# Side-chain changes in a minibinder against a DUF2141 protein

Target, a DUF2141 domain-containing protein from Carboxylicivirga (possibly one domain of it): METVILSAKNRNEYVELTTGVKLVTIEVSRQNCKDVLLEVVDEQGQSKGKPLEKWLPQIKAKNIAGLRFMMNDFSTKPIEIKLTWK

Starting binder, 93 residues: DRERRRREEEVIRSLLPEDLRPLIAKIRRRKRRGVGEDEEELEDIIQMELFNVAEAVLNRVRRRFGIDDEKEIERLLALMERVFEEILREASQ

Here is the predicted structure of the unmutated complex.
């Protein structure tokens, strides 16, 4: 399990995953999911980004290398996101 | 205080037209095309690009004025939001 915290001062975080990840489970409050963008990066370095709510509750992909979380627009409230993967 | 805030706004307004031009083009294209699969992907691209522009402008203003305090950053974000909304609203007409 890993926890990501976004804030006005720290508006994006990149989480590097272990090799061979095919499933990521994301826990975030419903009020907060609309304030976050998530970019999923594969092991070939290709990425796709969209609002976190469109990824929830799980990301299933062939080889997920990393996740970049970004605060959407001009929000300033701290946001906590909990991750598990396998 | 008020004079500094005015200077901050002037810098934001000087940076935004160039940084926003590609995004405005995408917003106008979305309006012309209407509903479809392309609309959903374009919406996602617009949201990602808005974040990138906002981050770039924020970081430049923070460096120029030496802003590292969280409450000051929140104030800048509120100011930027007002300016961004004004420019984007005008571009959508």

The target site consisted mostly of strands and loops. Binder helix 2 laid M48 and F51 against a nonpolar strand patch around target L37 and M70, flanked by a salt bridge from D44 to target K54 and a hydrogen bond from E55 to target N12. Side chains from helices 2 and 3 surrounded the target's loop residue F74, while helix 3 and the binder's connecting loop met the target around K9.

All structures and binding outcomes here were computed, and none was measured in an assay. Each trial changed the running best, initially the starting binder.

## Trial 1: E70A/E81D

Binder E70 grazed target S7 and A8, and E81 rested against target F74. With E70A/E81D, predicted affinity fell far below that of the running best. The variant could not be placed reliably on the target, and the effects of the two changes could not be separated.

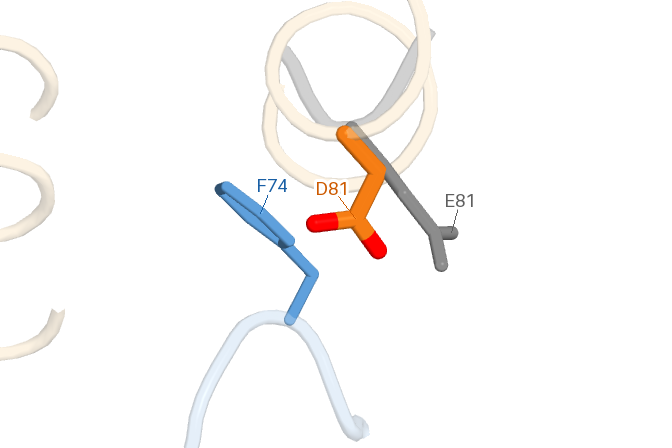
E81D overlaid on the starting pose near target F74, with the old side chain gray, the new one orange and target residues blue. The close-ups each come from a single predicted structure, whose polar contacts are dashed; a bond that most other predictions lack is treated as absent in the text.

## Trial 2: E74D/M80K

Binder E74 contacted target T76, and M80 lay against target F74. The binder bearing E74D/M80K was predicted to engage the target far less tightly. No dependable pose emerged. Either a shorter reach at position 74 or a charge beside the target's aromatic ring could have been responsible.

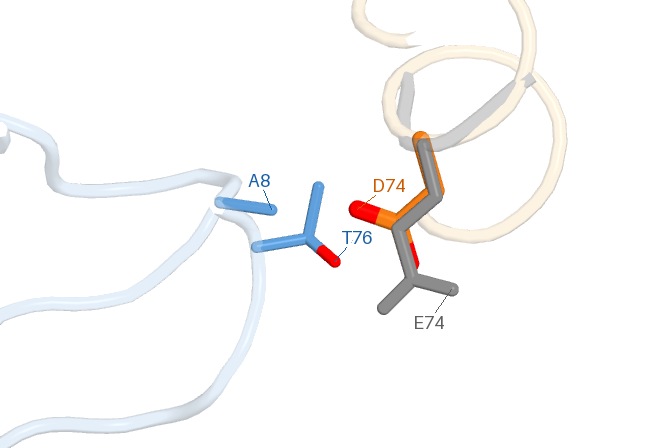
E74D overlaid on the starting pose, with target A8 and T76.

## Trial 3: Q47L/F51D

Binder Q47 brushed target L37, P51 and N72, while F51 sat on target L37, M70 and M71. According to the model, Q47L/F51D likely diminished binding severely, leaving the pose uncertain. Putting a carboxylate on a nonpolar patch was a plausible cause, although F51D was not tested alone.

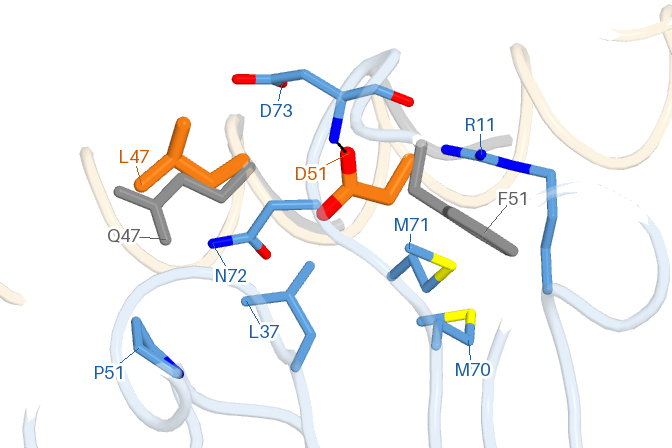
F51D and Q47L, with target L37, P51, M70, M71 and N72.

## Trial 4: E10R/E81K

Binder E10, in helix 1, had no consistent target contact, and E81 touched target F74. Applying E10R/E81K yielded a binder predicted to be about equivalent to the running best, and the pair was not kept. R10 likewise found no steady partner, while K81 still met target F74. That contact may have depended on the methylene groups common to glutamate and lysine more than on charge.

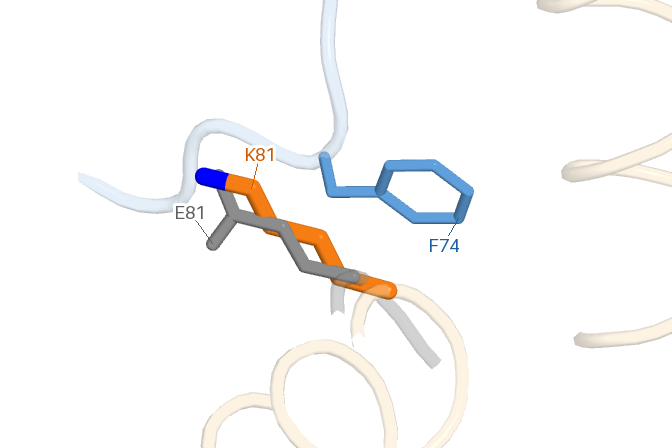
E81K beside target F74.

## Trial 5: M48H

Binder M48 covered target L37, G49 and M70. With M48H, the modelled hold on the target loosened. H48 only skimmed target L37 and M70, and binder D44 lost target K50, although A54 gained a contact with target D73. The more polar, rigid imidazole probably fitted this patch less well than methionine.

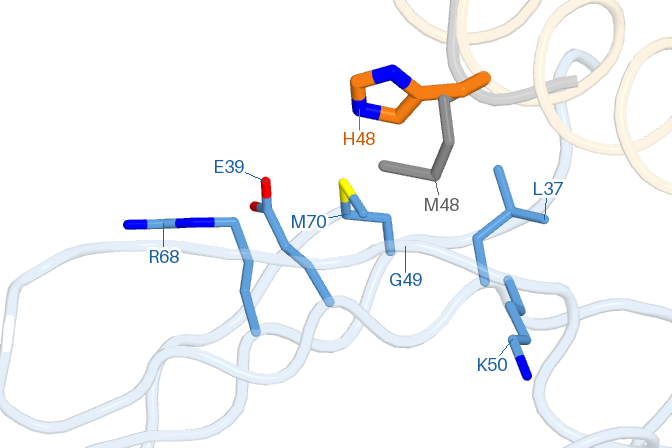
M48H among target L37, G49, K50 and M70.

## Trial 6: D44Q/Q47N

Binder D44 lay against target K50 and P51 and formed a salt bridge with target K54, while Q47 lightly touched target L37, P51 and N72. What D44Q/Q47N did to predicted binding was reduce it. Q44 retained only target K50. N47 settled against target L37, but binder F51 lost that residue and M48 lost target G49. Removing the charge pair may have contributed, though neither change was isolated.

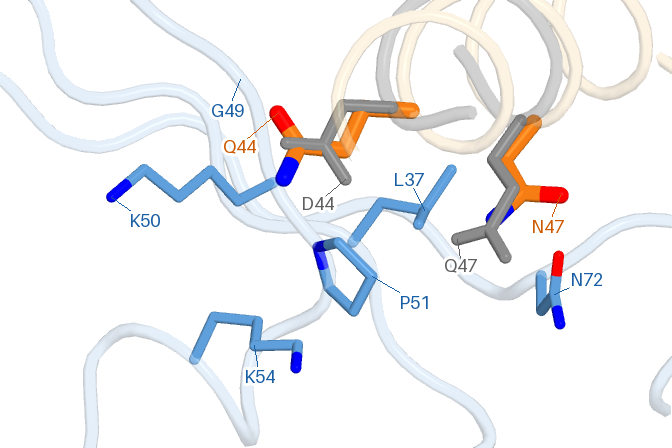
D44Q and Q47N, with target L37, K50, P51 and K54.

## Trial 7: E74K/L77N

Binder E74 and L77 both contacted target T76, and L77 also reached target R11 and F74. Relative to the running best, E74K/L77N lowered computed affinity sharply. No reliable complex was found. Asparagine may have been too polar to replace leucine, and the charge reversal at position 74 could also have mattered.

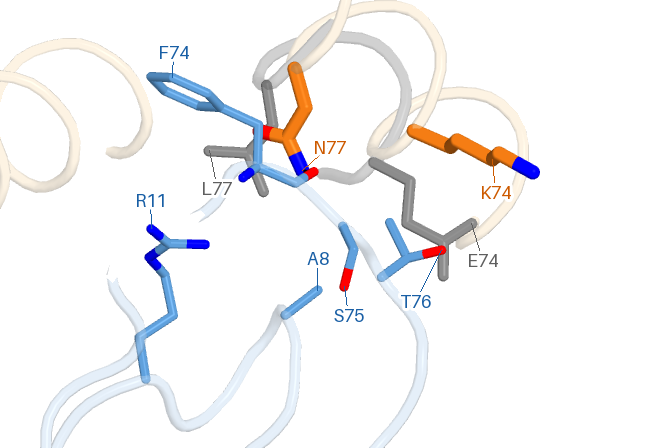
L77N and E74K, with target A8, R11, F74 and T76.

## Trial 8: M48I

Binder M48 lay across target L37, G49 and M70. The binder bearing M48I was predicted to engage the target more tightly, and it became the running best. I48 kept the same partners. Nearby, binder Q47 came to rest on target L37, while F51 exchanged that residue for target R11 and N12. The compact, branched side chain probably preserved the nonpolar contact while letting its neighbours settle differently.

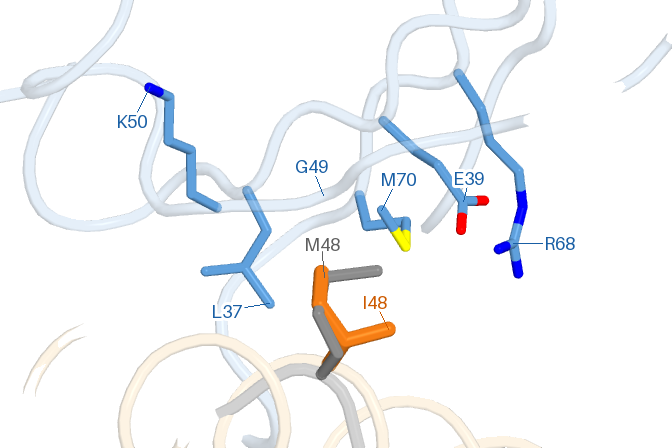
M48I among target L37, G49, K50 and M70.

## Trial 9: L77R

In the new running best, binder L77 sat against target R11, F74 and T76. The model indicated that L77R likely weakened binding greatly, and it gave no trustworthy pose. A long, positive side chain may have been crowded here or repelled by target R11.

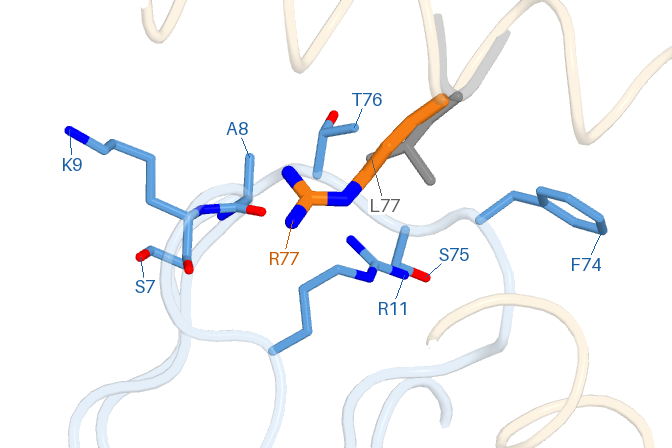
L77R overlaid on the running best's pose, with target R11, F74 and T76.

## Trial 10: D68E

D68, in the binder's loop, made a backbone hydrogen bond and a salt bridge with target K9. D68E yielded a binder computed to be comparable to the running best and was not adopted. E68 scarcely reached target K9, which suggested that the original polar contacts added little net stability, as is common where water competes for them.

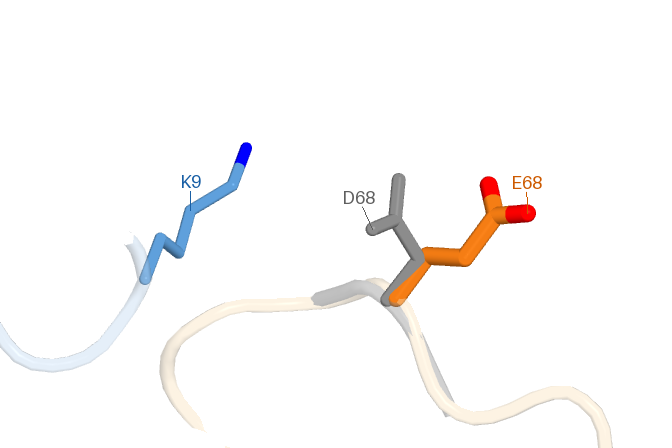
D68E beside target K9.

## Trial 11: Q47I/E81V

Binder Q47 leaned on target L37, and E81 on target F74. With Q47I/E81V, the predicted hold loosened greatly. The pose was too uncertain for contacts to explain why. Both new residues were more hydrophobic, so greasiness near a nonpolar partner was apparently insufficient by itself.

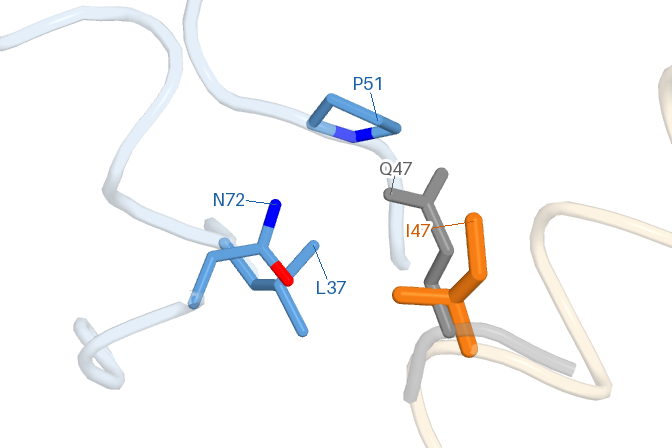
Q47I with target L37, P51 and N72.

## Trial 12: L50N/L77Y

Binder L50 touched target D73, and L77 met target R11, F74 and T76. The computed effect of L50N/L77Y was a large reduction in binding. N50 had no stable contact. Y77 kept leucine's partners and added a hydrogen bond to target R11, but binder E55 lost its salt bridge to target R11 and its hydrogen bond to target N12. Tyrosine may have disturbed that polar network, though the lost packing at position 50 offered another explanation.

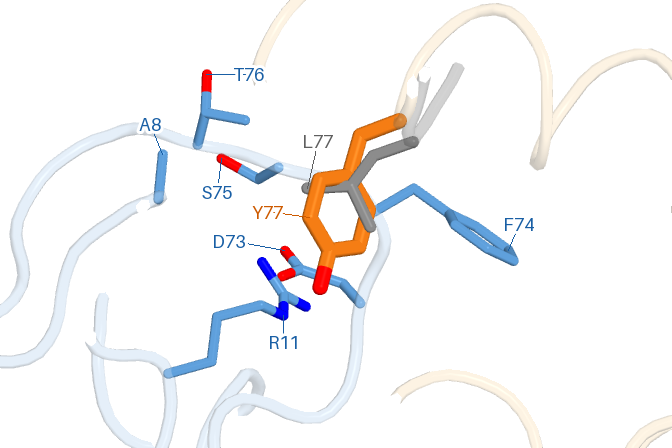
L77Y with target R11, D73, F74 and T76.

## Trial 13: L77E

L77E put an acid in place of the binder leucine that contacted target R11, F74 and T76. Predicted affinity dropped far below that of the running best, with no well-defined pose. Since both charges had now fared poorly as single changes, the position probably needed nonpolar packing despite the neighbouring target arginine.

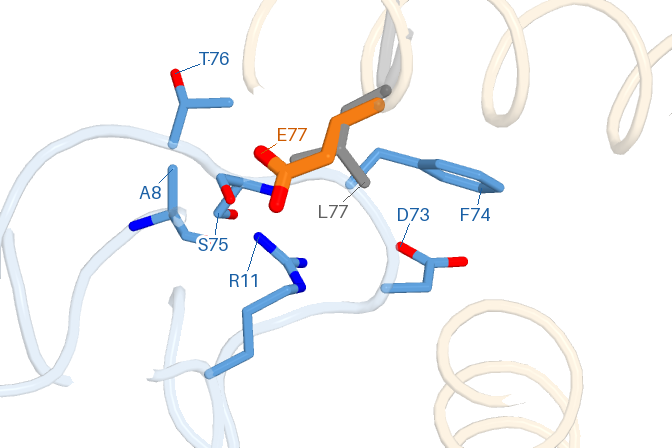
L77E overlaid on the running best's pose, with target R11, F74 and T76.

## Trial 14: E55R

Binder E55 formed a salt bridge with target R11 and a hydrogen bond with target N12. The binder bearing E55R engaged the target less tightly in the prediction. R55 only grazed target N12, while binder I48 lost target M70 and F51 lost target R11. Reversing the charge likely turned attraction into repulsion and unsettled the adjacent packing.

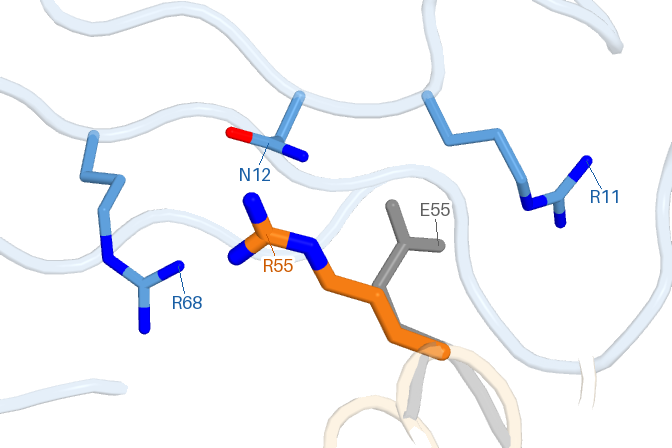
E55R with target R11, N12 and R68.

## Trial 15: E74W

Binder E74 rested against target T76. By the model's account, E74W likely diminished binding by a wide margin. No convincing placement was obtained, so a poor fit of the bulky indole against the target's loops remained only a possibility.

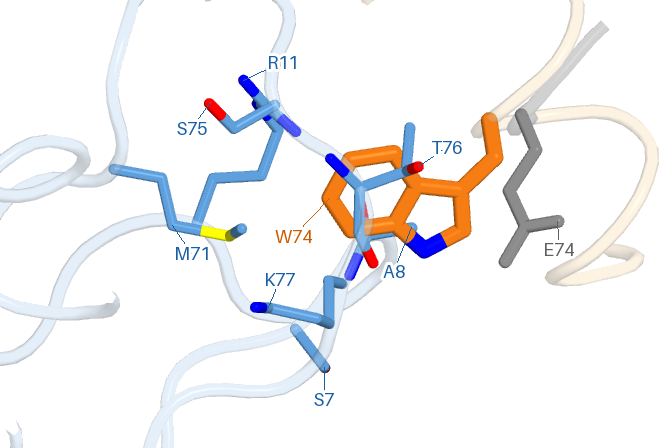
E74W overlaid on the running best's pose, with target A8, R11, S75 and T76.

## Trial 16: I48F/D68L

Binder I48 covered target L37, G49 and M70, and D68 made its polar contacts with target K9. Applied together, I48F/D68L yielded a looser predicted binder. F48 kept those partners and added target K50, while L68 had no lasting contact. Elsewhere, binder D44, F51 and E55 lost contacts with target K50, M71 and N12, respectively. The larger ring may have displaced helix 2, but its effect was not isolated.

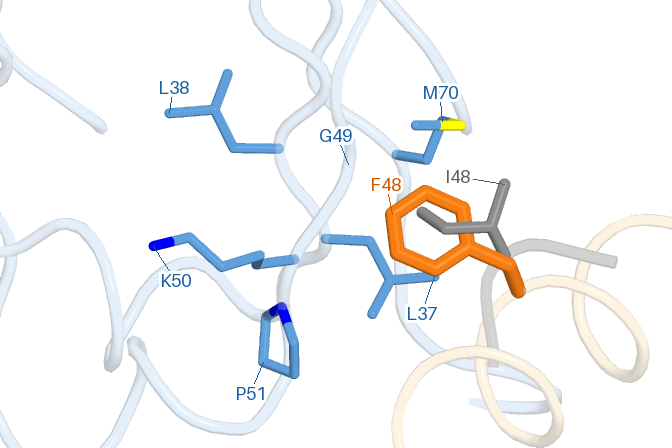
I48F among target L37, G49, K50 and M70.

## Trial 17: D68W

Binder D68 held target K9 through a salt bridge and a backbone hydrogen bond. With D68W, the modelled hold was essentially unchanged, and the running best stayed. W68 made only glancing contact with target K9, while binder F51 lost target M71 and E55 lost its hydrogen bond to target N12. As with D68E, this loop position appeared tolerant.

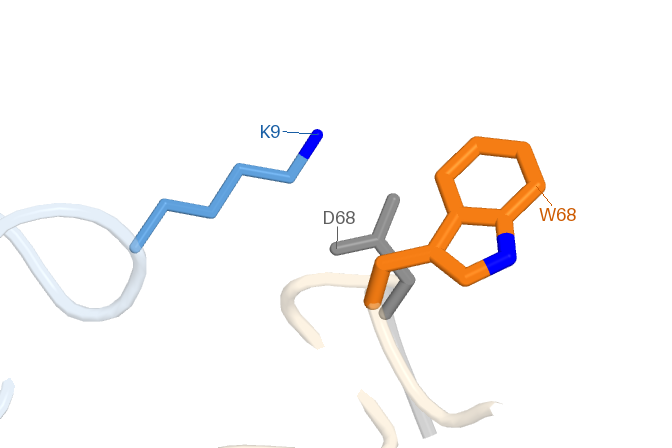
D68W beside target K9.

## Trial 18: I48M/A54L

Binder I48 lay on target L37, G49 and M70, and A54 touched target F74. I48M/A54L did essentially nothing to predicted binding and was not carried forward. M48 kept isoleucine's partners and added target E39, while L54 reached target D73 as well as F74. Because methionine had earlier fared worse than isoleucine, the larger side chain at position 54 may have offset the reversion.

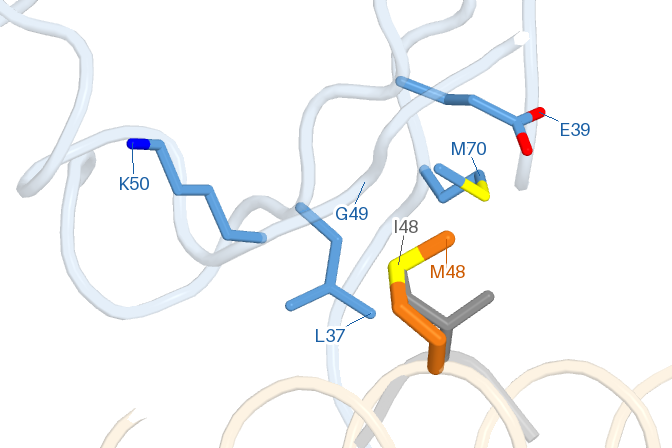
I48M among target L37, E39, G49 and M70.

## Trial 19: A54L/E55D

Binder A54 contacted target F74, while E55 paired with target R11 and hydrogen-bonded to target N12. A54L/E55D raised predicted affinity, and the variant became the running best. L54 lay against target F74, and D55 kept the hydrogen bond without the salt bridge. Binder L77 lost target T76, and M80 lost target F74. These contacts did not explain the gain. Leucine may have covered the aromatic ring more fully, but neither change could be credited alone.

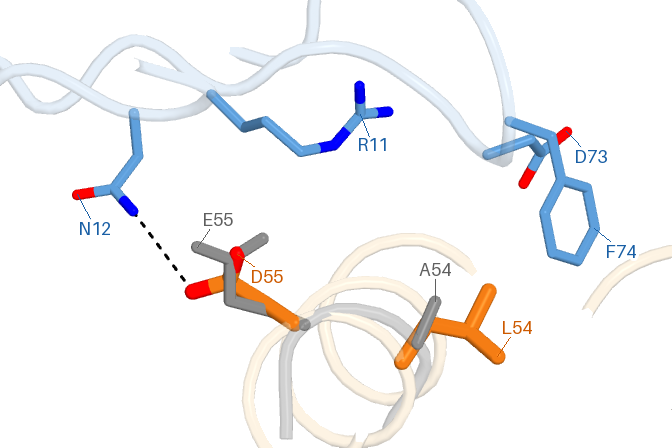
E55D and A54L, with target R11, N12, D73 and F74.

## The final design

The overall best carried M48I/A54L/E55D. It was predicted to bind far better than the starting binder, with a confidently modelled interface.

Final sequence: DRERRRREEEVIRSLLPEDLRPLIAKIRRRKRRGVGEDEEELEDIIQIELFNVLDAVLNRVRRRFGIDDEKEIERLLALMERVFEEILREASQ

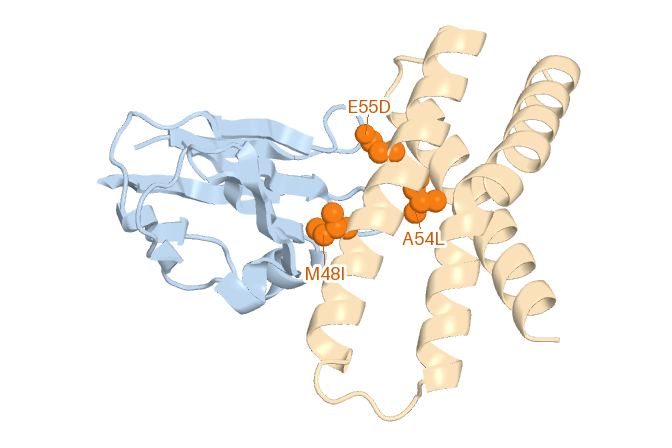
The final complex, with the target pale blue, the binder pale orange and side chains that differ from the start as orange spheres.

## What this target wanted from a binder

The predictions favored a nonpolar face on binder helix 2. At position 48, over target L37, G49 and M70, isoleucine outperformed methionine, which outperformed histidine. Aromatic F51 covered target M70 and M71, and leucine at 54, adopted together with aspartate at 55, joined binder E81 and F84 around target F74.

Acidic binder residues flanked that face. E40 and D44 paired with target K54 in the final model, and D55 hydrogen-bonded to target N12. Either acid appeared acceptable at 55, whereas arginine was disfavored. Binder R62, D68, E70 and I73 gathered around target K9, although position 68 accepted glutamate or tryptophan with little predicted effect.

On helix 3, the predictions favored keeping leucine at 77, against target R11, and glutamate at 74, against target T76. Every variant that altered either fared far worse, with single changes arguing most directly against charge at 77 and tryptophan at 74. Paired changes gave less direct grounds for avoiding an acid at 51, a neutral residue at 44, phenylalanine at 48 and short side chains at 81, where lysine was tolerated.